Client: My target is a CRM domain-containing protein from Bacillota: MLTGKQRSYLKGLAQKIEPTVYIGKADLTENIIRSIDENLTANELVKGQIQEGSLLDPTEVCSELAEMLHAEFVAAIGRRFVLYRRARNPKNVKIELPKAPHK

My starting design is a 67-residue minibinder: NEDDDLDGEGALVVELLARIMLRRYRQGMSDAEVVRQMRELAAAQGLAGDFRRVHRRYERLVAAYRQ

Backbone model:
Amino acid sequence: MLTGKQRSYLKGLAQKIEPTVYIGKADLTENIIRSIDENLTANELVKGQIQEGSLLDPTEVCSELAEMLHAEFVAAIGRRFVLYRRARNPKNVKIELPKAPHK
Amino acid sequence: NEDDDLDGEGALVVELLARIMLRRYRQGMSDAEVVRQMRELAAAQGLAGDFRRVHRRYERLVAAYRQ
């Protein structure tokens, strides 16, 4: 579970990247969902975009994909969404999150 | 037969769409509107025949939500 500080940090990182996954009007496929999963594994952070004219809402898509892929919802702004999933192998961790505050 | 939406091609898409429709239902969408939007969504995605898979999965999700 992301803290508010961690979420804000990830939002800042996401502003610096371009979407790598595009979900078109007639274009939601198994391969796209697998691509999102692979991007999460490779980079821990993925930014996607739902093209104009789609009946899909970015908040709905991002929220349900987060559950299905065991990832964290970071943001949904306009037609873009951001997911995060920490690498299981510490050797593969690429994003150092700010530490959660304690007491 | 009735579980082919959990196996085979398109299972992740079916699951995602069904979960989205459950979300809209939980937010107050009527049963009739859910079916109408689900049919439109499947048609827009070019998923001929997949409406029934999405609807069946949605019904299982609704049953679990209501219990």

How does it sit?

Consultant: The structures and binding outcomes here are all computed predictions, not measurements. Binder helix 2 lays Leu12, Val13, Leu16 and Ile20 across a hydrophobic patch that includes target Leu28, Ile33, Val61, Leu65 and Met68. Its first turn makes backbone hydrogen bonds to target Glu30, and its arginines pair with target Glu60 and Glu64. Helix 3 reaches target Leu28 and Leu55.

Client: With that as the baseline, what about Val13Pro? The valine touches target Leu28, Thr29 and Glu30.

Consultant: This mutant is predicted to bind more tightly and becomes the baseline. Proline gives up the backbone hydrogen bond to target Glu30, but keeps the packing and adds target Ile33. Its rigid ring probably suits the start of a helix.

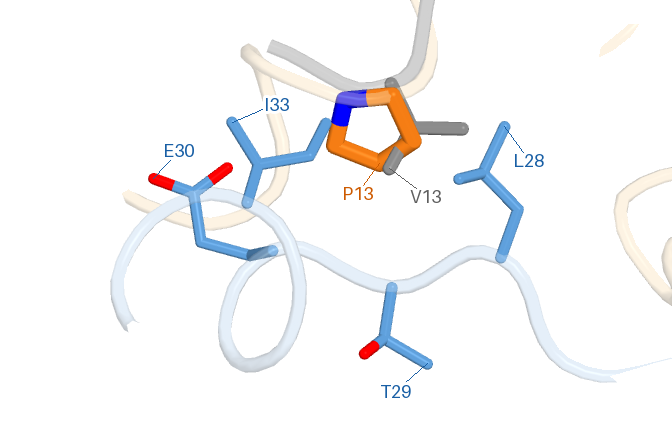
Val13Pro, with the old side chain gray, the new one orange, and target Leu28, Thr29, Glu30 and Ile33 blue. Each close-up shows one of several predicted models, with close polar atoms joined by dashes; only those that persist from model to model count as bonds in the text.

Client: And Arg26Ile? That arginine has no lasting target contact.

Consultant: Predicted binding is about unchanged, so the baseline stays. Binder Arg23 gains a hydrogen bond to target Ser63, but isoleucine itself remains outside the interface.

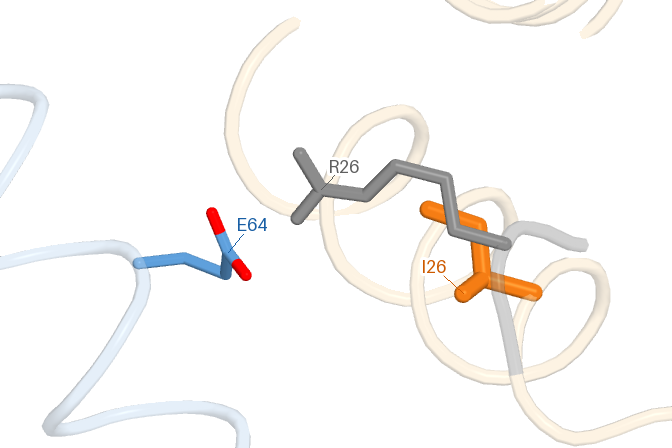
Arg26Ile, shown with target Glu64.

Client: Leu16Ile+Leu47Phe? Binder Leu16 nestles among target Leu28, Ile33, Glu64, Leu65 and Met68, while Leu47 grazes target Leu28.

Consultant: Predicted binding is greatly reduced. Isoleucine loses target Glu64, phenylalanine finds no stable contact, and helix 3 loses some packing. A beta-branched residue may fit the central patch poorly, though either mutation could be responsible.

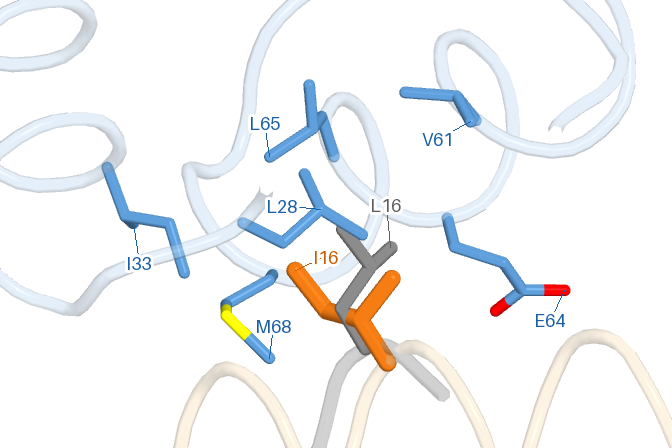
Leu16Ile among target Leu28, Ile33, Val61, Glu64, Leu65 and Met68.

Client: What about Arg26Tyr, back at that noncontacting position?

Consultant: It is predicted to be deleterious. Tyrosine doesn't engage the target either, so the contacts don't explain it.

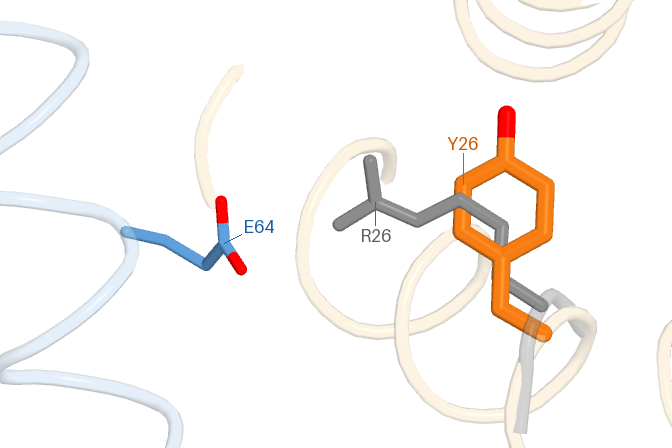
Arg26Tyr, shown with target Glu64.

Client: And Leu47Val, where the binder loop brushes target Leu28?

Consultant: That is predicted to be neutral and isn't kept. The marginal contact disappears, suggesting it contributes little.

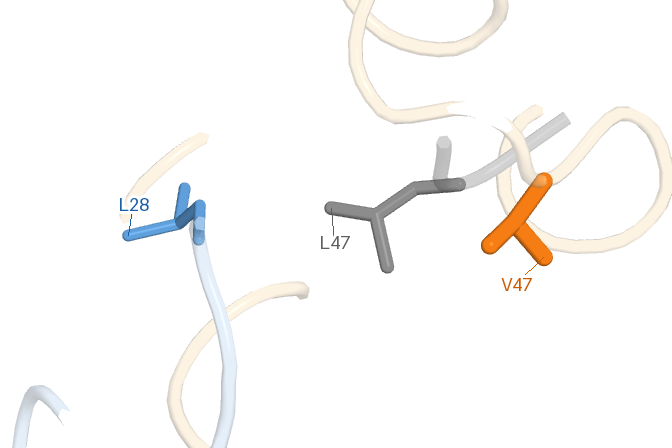
Leu47Val, shown with target Leu28.

Client: Pro13Asn+Glu15Arg? The proline covers target Leu28, Thr29, Glu30 and Ile33, and the glutamate rests on target Met68.

Consultant: The mutant is predicted to bind more weakly. Arginine keeps the methionine contact. Asparagine hydrogen-bonds to the backbone of target Leu28 but loses target Glu30 and Ile33. That lost packing is a plausible cause, although the two effects aren't separated.

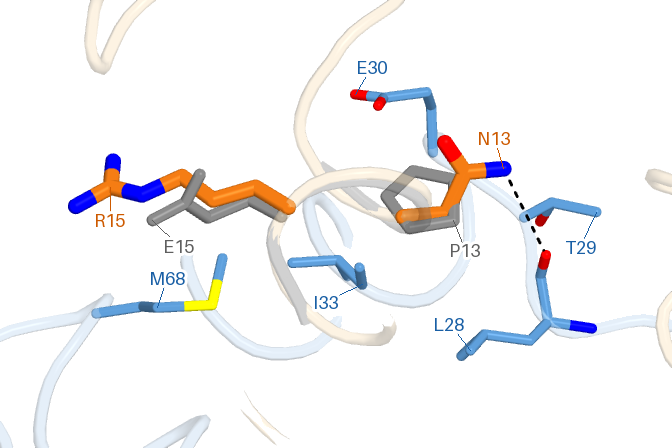
Pro13Asn+Glu15Arg with target Leu28, Thr29, Glu30, Ile33 and Met68.

Client: How about Leu41Tyr+Leu47Ile? Binder Leu41 lies against target Leu55 and Leu56, and Leu47 just reaches target Leu28.

Consultant: Predicted binding is reduced. Tyrosine keeps its neighbors and isoleucine has no steady partner, while binder Ala44 and Gln45 lose packing. Perhaps the bulky ring displaces helix 3, but the loop mutation could also contribute.

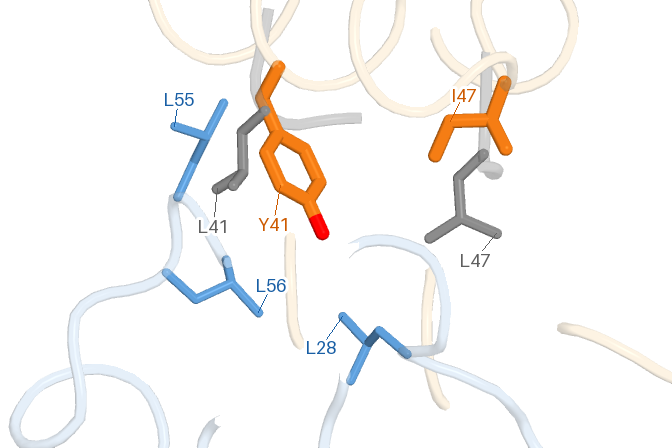
Leu41Tyr+Leu47Ile with target Leu28, Leu55 and Leu56.

Client: Arg19Gln+Arg24Ser? In the baseline, Arg19 lies along target Glu64 and Met68 and forms a salt bridge with Glu67. Binder Arg24 pairs with target Glu60.

Consultant: This pair is predicted to be strongly deleterious. No reliable binding arrangement emerges, so there are no new contacts to interpret. Removing positive charges opposite an acidic helix is a likely cause.

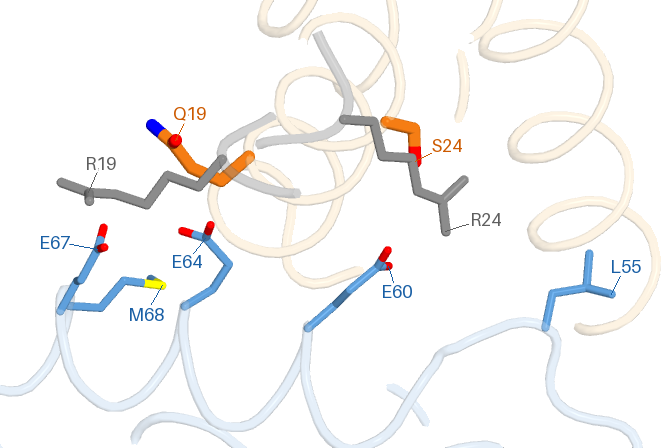
Arg19Gln+Arg24Ser with target Glu60, Glu64, Glu67 and Met68.

Client: What does Glu15His do, beside target Met68?

Consultant: It leaves predicted binding essentially unchanged, so glutamate stays. Histidine keeps the same contact, and polar bonds rearrange elsewhere. The negative charge seems dispensable here.

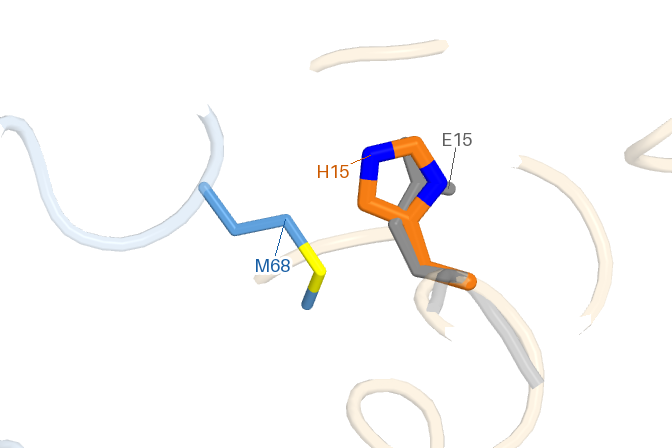
Glu15His beside target Met68.

Client: And Arg19Tyr, replacing the arginine that meets target Glu64, Glu67 and Met68?

Consultant: It is predicted to bind far more weakly, with no trustworthy placement on the target. Tyrosine cannot form the salt bridge, which may be part of the reason.

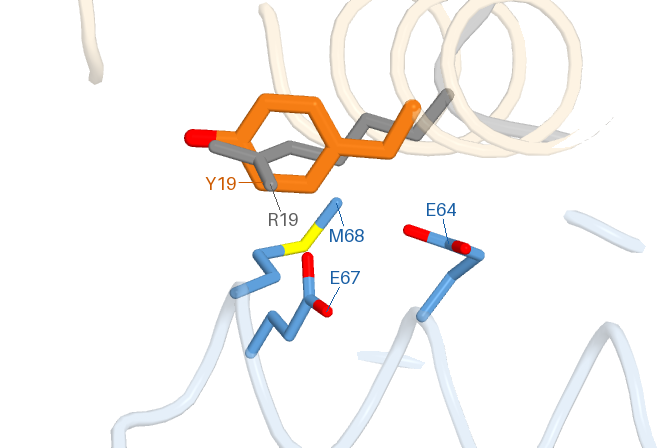
Arg19Tyr with target Glu64, Glu67 and Met68.

Client: Gly10Asn+Gln45Val? The glycine skims target Glu30. The glutamine touches target Leu28 and Leu56, and hydrogen-bonds to target Ser54 and the backbone of Lys25 and Leu28.

Consultant: Predicted binding is improved, and both mutations join Val13Pro in the baseline. Asparagine still hardly reaches target Glu30. Valine loses the hydrogen bonds but stays against both leucines. A compact nonpolar side chain may suit them better, though neither mutation can be credited alone.

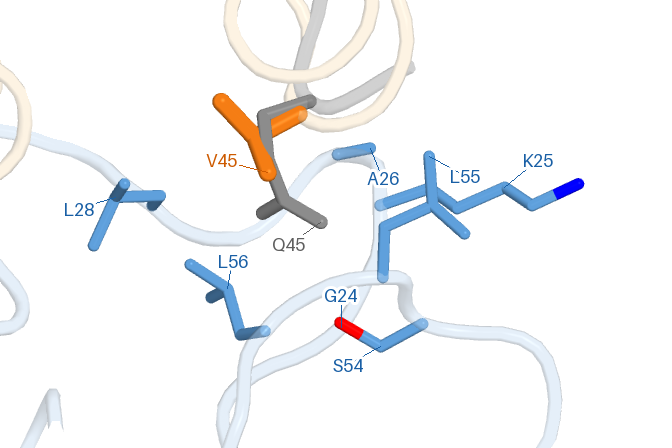
Gln45Val with target Lys25, Leu28, Ser54, Leu55 and Leu56.

Client: What about Leu41Ile, against target Leu55 and Leu56?

Consultant: It is predicted to be neutral, so leucine stays. Isoleucine holds both contacts. Binder Ala44 and Val45 gain target Ser54 while binder Leu17 loses target Leu28, possibly an even trade.

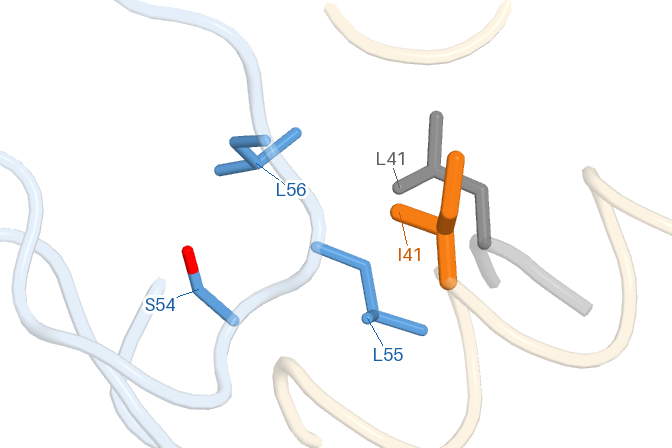
Leu41Ile with target Ser54, Leu55 and Leu56.

Client: Asn10His+Arg24Gln? The asparagine grazes target Glu30, and the arginine forms a salt bridge with target Glu60.

Consultant: Together they reduce predicted binding. Histidine remains peripheral, and glutamine offers target Glu60 only a hydrogen bond. The lost charge pairing is the likelier cause, but it isn't isolated.

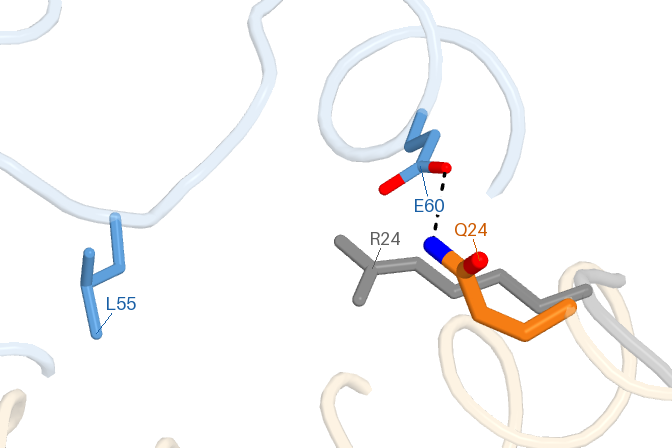
Arg24Gln with target Leu55 and Glu60.

Client: What about the reversion Pro13Val? The ring still sits on target Leu28, Thr29, Glu30 and Ile33.

Consultant: The revertant is predicted to bind more weakly. Valine packs against only target Leu28 and Thr29. Binder Asn10 gains a backbone hydrogen bond, but binder Leu17 loses its packing and Arg19 its salt bridge. This again suggests that proline helps seat the helix.

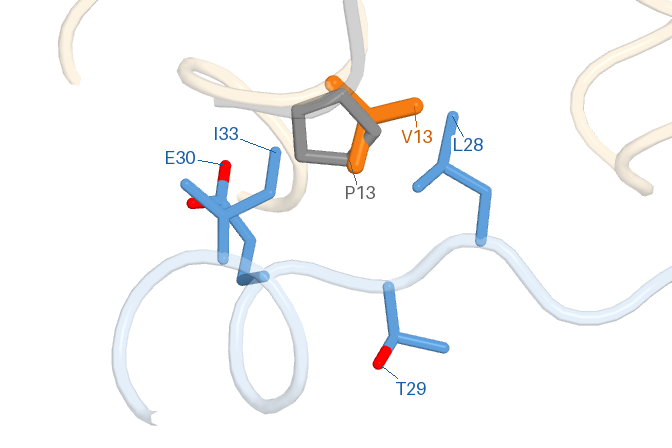
Pro13Val with target Leu28, Thr29, Glu30 and Ile33.

Client: And Leu41Met, at the contact with target Leu55 and Leu56?

Consultant: Predicted binding is about the same, and the baseline stands. Methionine keeps only target Leu55, and the binder's Leu17 contact and Arg19 salt bridge drop out. The position appears to tolerate different nonaromatic hydrophobic residues.

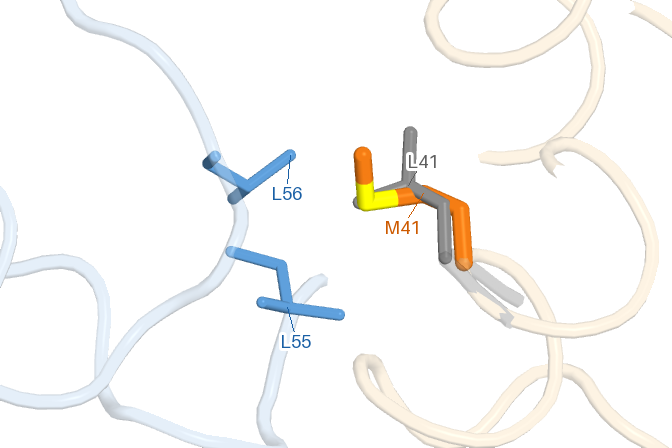
Leu41Met with target Leu55 and Leu56.

Client: How does Arg19Tyr fare on this baseline? The arginine still meets target Glu64, Glu67 and Met68.

Consultant: It is again predicted to be deleterious, though less severely. Tyrosine lies against target Glu64 and Met68 without the salt bridge to Glu67, so packing alone apparently cannot replace arginine.

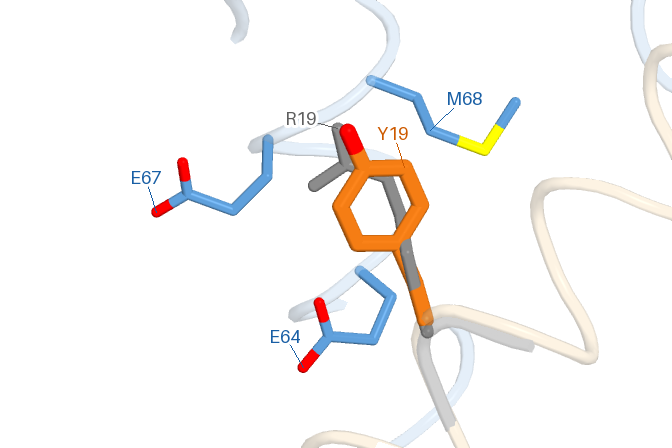
Arg19Tyr beside target Glu64, Glu67 and Met68.

Client: Leu12Val+Arg23Leu? The leucine touches target Glu30, Ile33 and Arg34. The arginine rests on target Glu60 and pairs with Glu64.

Consultant: Predicted binding is reduced. Valine keeps the backbone bond to target Glu30 and trades target Arg34 for Met68. The new leucine still touches target Glu60 but cannot form a salt bridge. Either the lost charge or the smaller side chain at position 12 could matter.

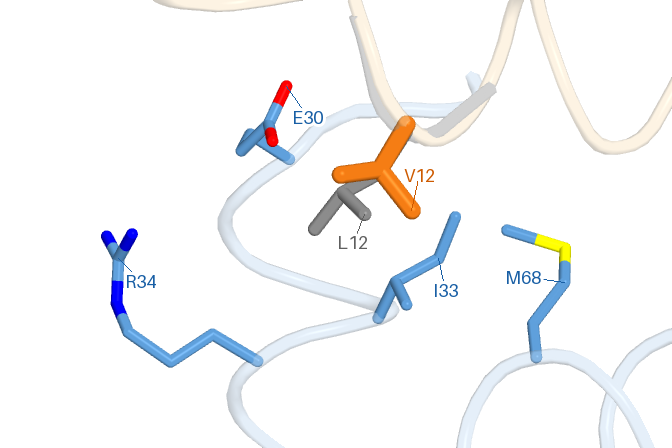
Leu12Val with target Glu30, Ile33, Arg34 and Met68.

Client: Which design comes out best overall?

Consultant: Gly10Asn+Val13Pro+Gln45Val, which has a confidently modelled interface and is predicted to bind far more tightly than the starting design. Its sequence is: NEDDDLDGENALPVELLARIMLRRYRQGMSDAEVVRQMRELAAAVGLAGDFRRVHRRYERLVAAYRQ

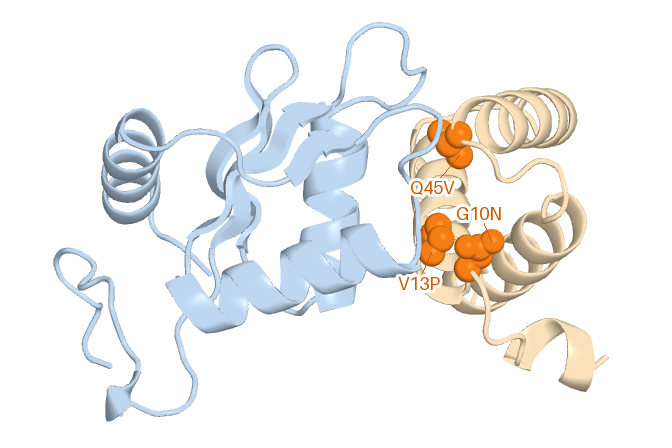
The final complex, with the target pale blue, the binder pale orange and the side chains of Gly10Asn+Val13Pro+Gln45Val as orange spheres.

Client: So what does this target want from a binder?

Consultant: The predictions favor a helix whose first turn offers backbone hydrogen bonds to target Glu30, with proline at 13 and nonpolar Leu12, Leu16, Leu17 and Ile20 covering the hydrophobic patch. They favor arginines at binder positions 19, 23 and 24, facing target Glu67, Glu64 and Glu60 respectively. Against the target's loop leucines, they accept leucine, isoleucine or methionine at 41 and favor valine at 45, at least alongside binder Asn10.

Binder positions 15, 26 and 47 show no predicted gain. The predictions argue against replacing the proline, neutralizing the interface arginines, or putting tyrosine at 26. Isoleucine at 16 and tyrosine at 41 also look worth avoiding, although that evidence, like that for positions 23 and 24, comes only from paired mutations.